Reading a nanobody interface on a Chloroflexota lipoprotein

The target was a lipoprotein from Chloroflexota, possibly just one domain of it.

Target sequence: MYKGIGSLLLLLALAACQSGGDSPAMAVENYLRTRITGDETRLVALACRAREAEARTEAASFAPMNATIKALSCRADGSDGQYTVVACQGEMVTNYAGETRTWDLGARRFRTLQEDGRWKVCGFAR

The binder was a nanobody (VHH) of 118 residues, numbered here sequentially along the chain.

Starting sequence: QVQLVESGGGLVQAGGSLRLSCAASGSTFDDYPVGWYRQAPGKQRDFLAVITSRGNPKYADSVKGRFTISRDNAKNTAYLQMNSLKVEDTAVYYCAAFEMPEFFGFYWGQGTQVTVSS

Predicted complex (target, then binder):
């Protein structure tokens, strides 16, 4: 327990520790992995409030896709106003009624923002 | 840009049939799977059927045997033939194309209302 000299530094360290599994890049990775499961409740929780309806529709869209993700890796890639932009690498493979397709997860960049201290996916960057 | 327009909805008695159409414009229709979904008031949007670019259909268990999806690529149109309709089939019906110029979403129509009366 860091109580003495490190009280203010401890708060900064706690903020850093609390963000260790919750960053713009990780928010997008979690969103993409959750979307292919078709789990509406989980996906909405990863979206910003302004994009909750779209997240519901996306979860419904992916439910029949039998999708898998290969080699997903995302990174913060600049800013767009209030948003942190995230770029990704990797592939999504869908098997949609017996038809297999491969999709480049790096084809679009994502916008993220914090809501209530958590990073959320909030649409696509230009 | 792809635009999808559903048509063929309406009021029908239970046990009856309807054929829904999904007309696409603005892109090559026959390269992409097309699906049908529905949404009843207060419910989430549910998958019904999909047909691949190769013409292979897949159905949700709730509609298998009653609904048939097909496509006519010359007309850029997909169809949902709905037979043996039940009151529970009352919903707004949406078609969707799995076309991803943005790679992460479907293009959706605005929906067509189907109301099944007892």
């Amino acid at each position: 327990m860091y109580k003495g000299i490190g009280s203010l530094l401890l708060l900064l360290a706690l903020a850093a520790c609390q963000s260790g599994g919750d960053s713009p890049a990780m928010a997008v990775e979690n969103y993409l992995r959750t979307r292919i499961t078709g789990d509406e409740t989980r996906l909405v929780a990863l979206a910003c409030r302004a994009r909750e309806a779209e997240a519901r529709t996306e979860a419904a869209s992916f439910a029949p896709m039998n999708a898998t993700i290969k080699a997903l890796s995302c990174r913060a890639d600049g800013s767009d106003g209030q948003y942190t932009v995230v770029a990704c690498q990797g592939e999504m493979v869908t098997n949609y009624a017996g038809e297999t397709r491969t999709w480049d997860l790096g084809a679009r960049r994502f916008r993220t923002l914090q809501e209530d201290g958590r990073w959320k996916v909030c649409g696509f960057a230009r | 840009q792809v635009q999808l327009v559903e048509s063929g909805g309406g009021l029908v008695q239970a046990g009856g049939s309807l054929r829904l159409s999904c007309a696409a414009s603005g892109s090559t229709f026959d390269d992409y799977p097309v699906g049908w979904y529905r949404q009843a008031p207060g419910k989430q949007r549910d998958f019904l059927a999909v047909i691949t670019s190769r013409g292979n259909p897949k159905y949700a268990d709730s509609v298998k045997g009653r609904f048939t999806i097909s496509r006519d690529n010359a007309k850029n149109t997909a169809y949902l033939q709905m037979n043996s309709l039940k009151v529970e089939d009352t919903a707004v019906y949406y078609c969707a194309a799995f076309e991803m110029p943005e790679f992460f979403g479907f293009y959706w129509g605005q929906g067509t209302q189907v109301t099944v009366s007892s």

The site on the target spanned helices (R35, S61, F62), strands (M92, Y96, E99, R101, W103) and loops (P64, M65, A97, R108, F124). Every structure and every effect on binding described here was computed by a prediction model, not measured. The starting design served as the first lead.

Trial 1. Changing N to S at position 56, in CDR2, left predicted affinity about the same. Both side chains only grazed target A97, so there was probably little at stake. Elsewhere, binder F106 picked up target F62, while binder E102 lost its salt bridge to target R108. The edit was not kept.

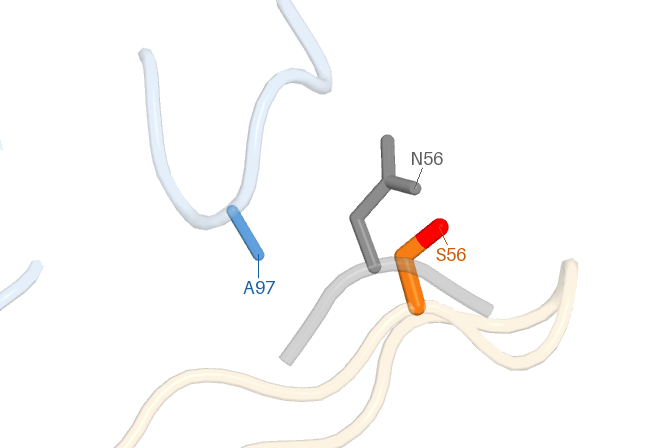
N to S at position 56 beside target A97, with the old side chain gray, the new one orange and target residues blue. Here and below, any dashes link polar atoms that lie close in one sampled model; some don't hold up in repeat predictions, and the text doesn't count them.

Trial 2. The combination of T to D at position 52, F to W at position 103 and F to M at position 106 compromised predicted affinity. Binder T52 had rested on target A97 and E99, F103 on target W103, D104 and A107, and F106 on target S61 and M65. The variant could not be placed reliably and was dropped. An acid beside E99 may have been unwelcome, but no edit could be singled out.

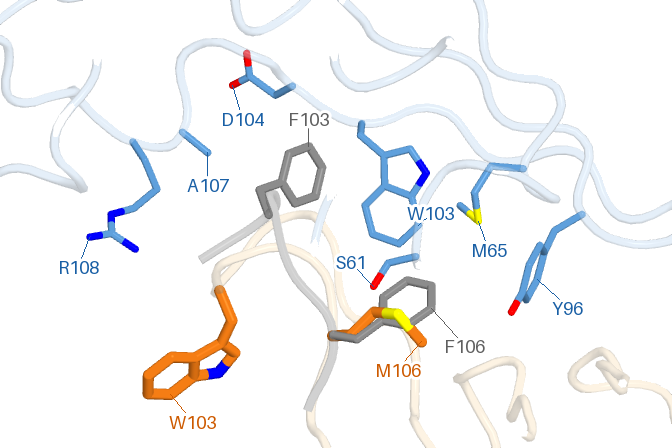
F to W at position 103 and F to M at position 106, overlaid on the earlier pose near target S61, M65, W103 and A107.

Trial 3. In the binder's CDR3, M to V at position 100 left modelled binding essentially as it was. Methionine had reached target M92 and W103, whereas the shorter valine touched only W103. That hydrophobic contact apparently sufficed. The current lead stayed in place.

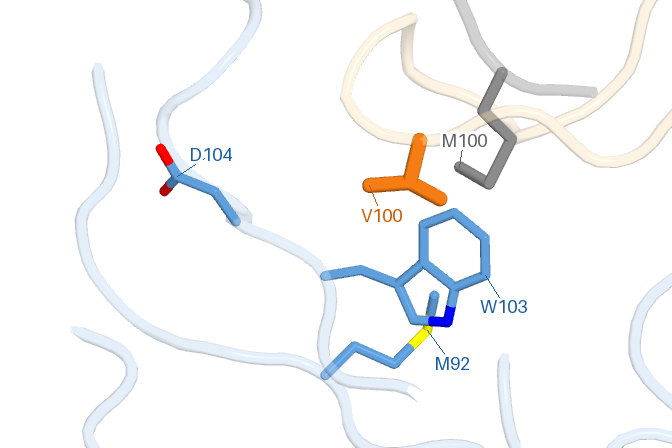
M to V at position 100, with target M92, W103 and D104.

Trial 4. Together, D to G at position 31, G to D at position 35 and N to Y at position 56 lowered predicted affinity. The backbone of binder D31 had hydrogen-bonded to target R101, while G35 and N56 had only brushed target Y96 and A97. No trustworthy pose emerged, and the edits were discarded. Replacing glycine with a charged side chain near Y96 was one possible cause, though it was not isolated.

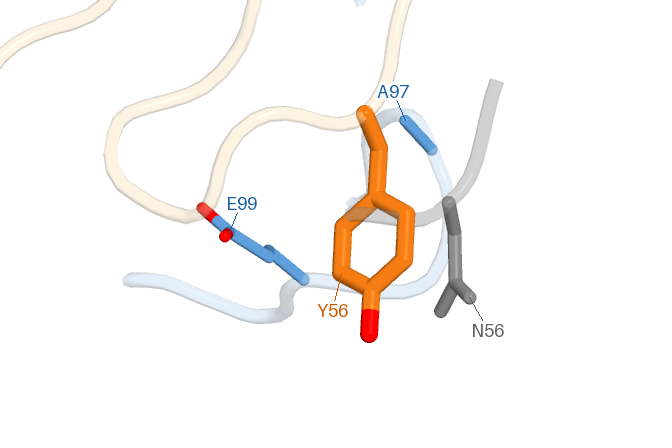
N to Y at position 56, with target A97 and E99.

Trial 5. The change from F to L at position 106 boosted predicted affinity. The phenylalanine had lain against target S61 and M65, and leucine kept only S61. Binder F103 also lost touch with target D104. These contacts did not explain the gain, although a smaller hydrophobe may have fitted more easily against the helix. This became the current lead.

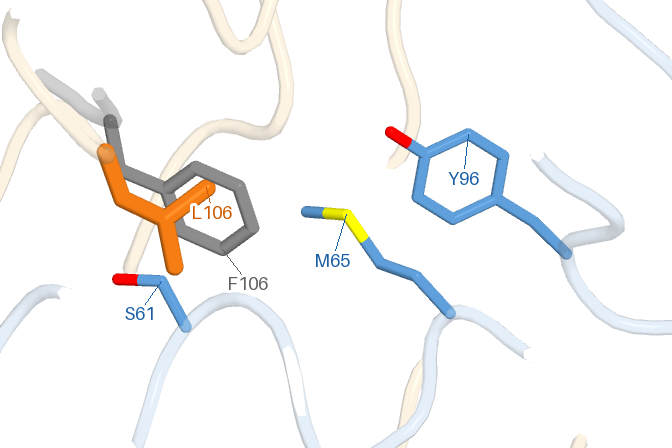
F to L at position 106, with target S61, M65 and Y96.

Trial 6. In CDR1, P to F at position 33 weakened modelled binding. Proline had sat against target Y96 and R101, but with phenylalanine the complex had no dependable pose. The large ring may have crowded this spot. Proline was retained.

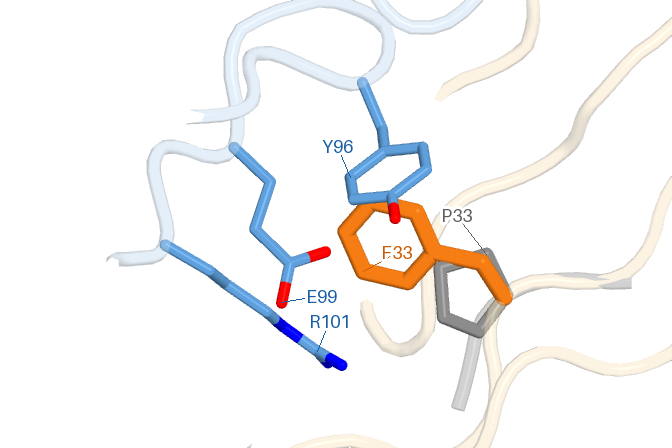
P to F at position 33, overlaid on the earlier pose near target Y96, E99 and R101.

Trial 7. Changing M to T at position 100 lowered predicted affinity. Methionine had packed against target W103, which threonine scarcely reached. Since the similarly sized valine had been tolerated in the starting design, the polar hydroxyl may have suited the indole poorly in this pose. The edit was set aside.

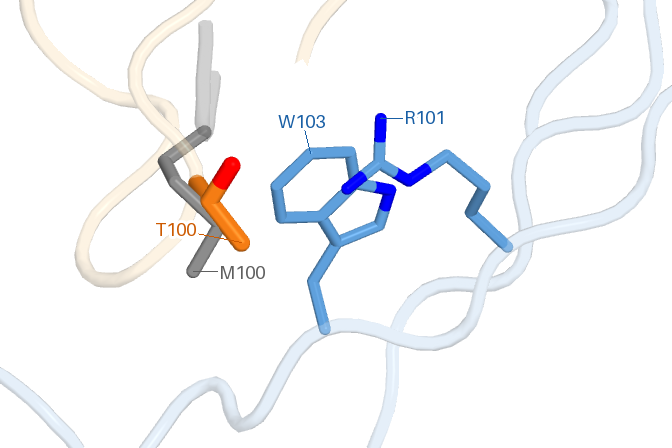
M to T at position 100, with target R101 and W103.

Trial 8. The change from S to D at position 53 boosted predicted affinity. Serine had hydrogen-bonded to target E99. Aspartate formed a salt bridge with target R101, though it sat near the like charge of E99. The pose shifted, and binder R54 paired with E99 while approaching R101, and binder N56 hydrogen-bonded to E99. The paired charges seemingly outweighed both the repulsions and the lost contacts, which included binder D31 with target R101 and binder P33 with target Y96. The edit was carried forward.

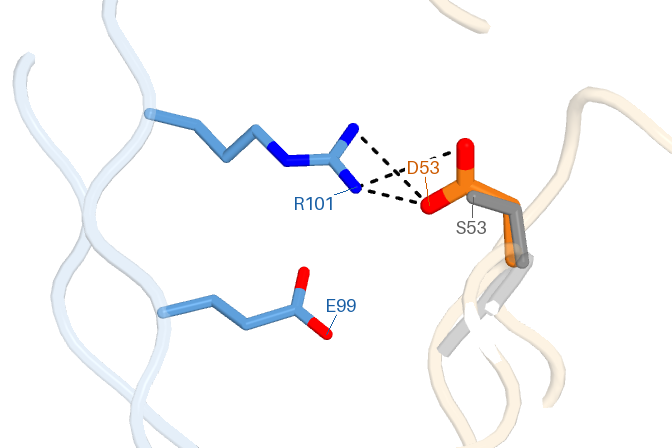
S to D at position 53 near target E99 and R101, with the old binder overlaid on the new pose.

Trial 9. In CDR2 and CDR3, P to T at position 57, E to D at position 102 and F to I at position 103 together strengthened modelled binding. Position 57 stayed marginal to target A97. Binder E102 had leaned on target A107, whereas D102 made a salt bridge with target R108, a backbone hydrogen bond to R35 and a contact with F124. Binder F103, by then against target F62, M65, M92 and W103, gave way to an isoleucine touching F124. The new polar anchoring may have offset the lost packing, but credit could not be divided. All three edits entered the current lead.

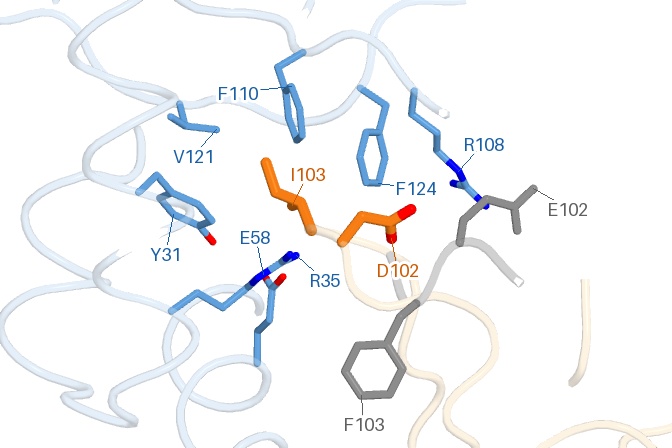
F to I at position 103 and E to D at position 102 near target R35, R108 and F124, with the old binder overlaid on the new pose.

Trial 10. Combining T to R at position 52, T to S at position 57, K to I at position 58 and P to A at position 101 sharply lowered predicted affinity. Binder T52 had hydrogen-bonded to target E99, K58 to the backbone of target P64, and the P101 backbone to target R35. P101 had also packed against target M92 and W103, while binder T57 hardly touched A97. No credible pose remained, perhaps because several anchors were disturbed at once. None of the edits was kept.

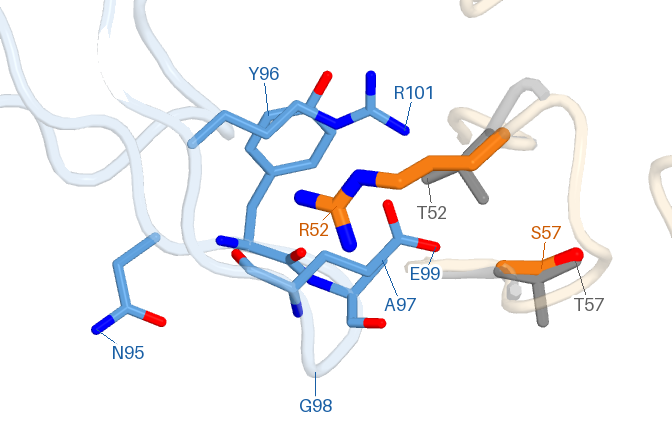
T to R at position 52 and T to S at position 57, overlaid on the earlier pose near target Y96, A97 and E99.

Trial 11. The set of V to Y at position 50, N to R at position 56, K to M at position 58 and F to I at position 104 severely compromised predicted affinity. Binder V50 had rested on target Y96 and F104 on target F124, while N56 and K58 had hydrogen-bonded to target E99 and the P64 backbone. The variant could not be docked with confidence and was dropped. Added bulk in CDR2 or lost hydrogen bonds could have been responsible.

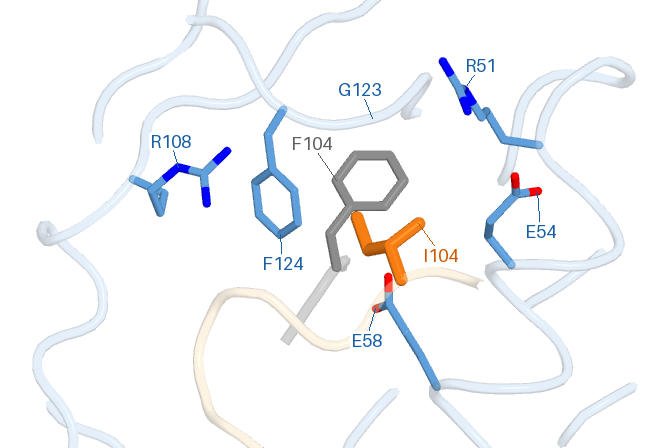
F to I at position 104, with target E58, R108 and F124.

Trial 12. In CDR2, K to Q at position 58 strengthened modelled binding. Lysine had hydrogen-bonded to the backbone of target P64. Glutamine bonded to the A97 backbone instead and kept the packing on that residue, suggesting that a neutral amide suited this loop. Binder I103 also gained target F62, and binder F104 gained target L32 and R35. The edit was kept.

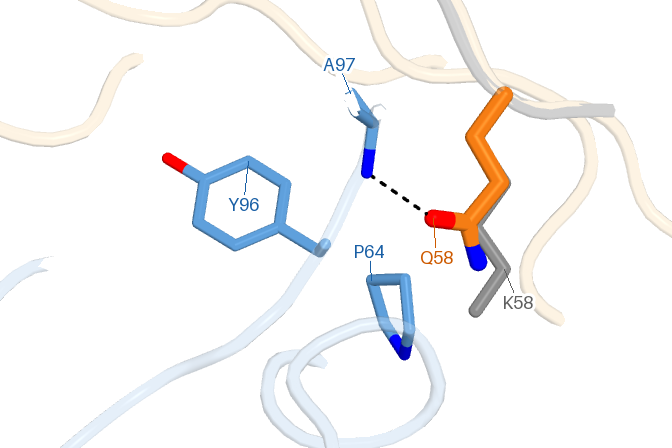
K to Q at position 58, with target P64, Y96 and A97.

Trial 13. Jointly, P to I at position 33, N to S at position 56, M to T at position 100 and F to N at position 104 raised predicted affinity. Binder I33 packed against target W103, where proline had by then only skimmed Y96 and R101. Binder S56 preserved the hydrogen bond to target E99, and T100 held target W103 but lost R101. Binder N104 gave up the phenylalanine's packing on target L32 and F110, kept R108 and F124, and hydrogen-bonded to R35. All four were carried forward. Alone in earlier designs, S56 had been neutral and T100 unfavorable, so either the context had changed their effect or the other edits compensated.

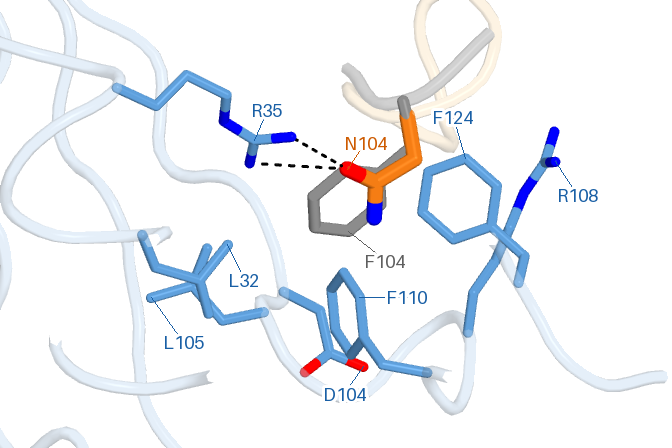
F to N at position 104, with target L32, R35, R108, F110 and F124.

Trial 14. The change from F to L at position 98 boosted predicted affinity. Phenylalanine had contacted target S61, F62 and M65, whereas leucine packed against target W103. Binder Q44 lost its hydrogen bond to target E40. The contacts gave no clear reason for the gain, though leucine may have fitted more comfortably among neighboring hydrophobes. This became the current lead.

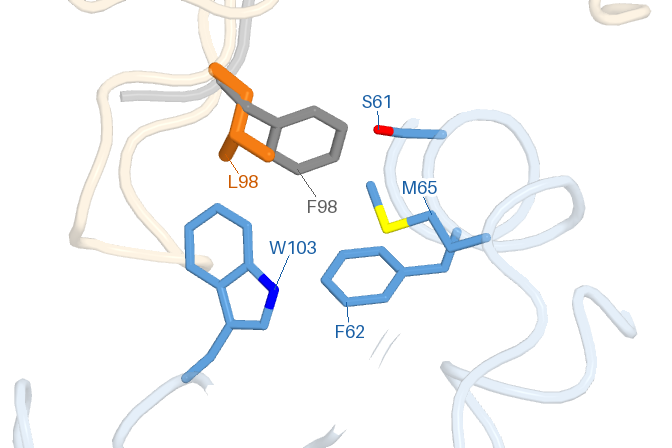
F to L at position 98, with target S61, F62, M65 and W103.

Trial 15. In CDR3, I to T at position 103 greatly weakened modelled binding. Isoleucine had by then settled against target F62, M65, M92 and W103. Threonine kept these except M65, and binder W108 lost its hydrogen bond to target T57. Placing a hydroxyl in so nonpolar a pocket probably cost more than the modest contact changes suggested. Isoleucine was retained.

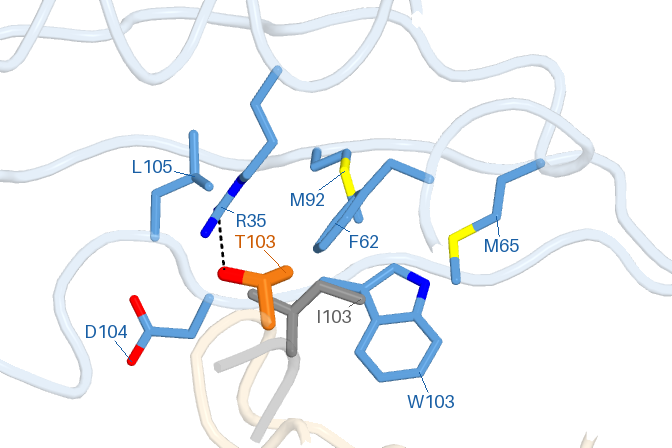
I to T at position 103, with target F62, M65, M92 and W103.

The best design came from trial 14. It was predicted to bind far better than the start, with a confidently modelled interface.

Final sequence: QVQLVESGGGLVQAGGSLRLSCAASGSTFDDYIVGWYRQAPGKQRDFLAVITDRGSTQYADSVKGRFTISRDNAKNTAYLQMNSLKVEDTAVYYCAALETPDINGLYWGQGTQVTVSS

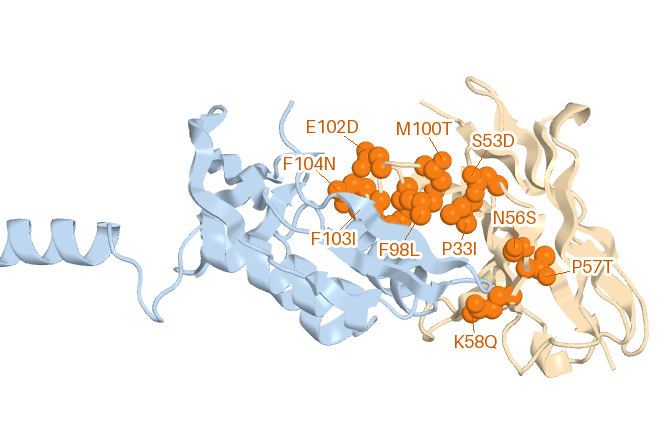
The final complex, with the target pale blue, the binder pale orange and side chains that differ from the start shown as orange spheres.

The predictions favored a hydrophobic center with polar anchors around it. Binder I103 occupied the pocket of target F62, M65, M92 and W103, with binder I33 and L98 also against that tryptophan. Leucine was preferred to phenylalanine at both 98 and 106, the latter lying along target E58 and S61. In CDR2, the model favored D53 and R54 opposite target R101 and E99, small hydrogen-bonding residues at 52 and 56, and glutamine at 58 for the target A97 backbone. Binder D102 and N104 engaged target R108 and R35, although neither edit was tested alone.

The clearest thing to avoid was a polar side chain at binder position 103, followed by phenylalanine at 33. Combinations that put bulky residues at 50, 52 or 56 also fared poorly in the predictions, though none of those substitutions was isolated.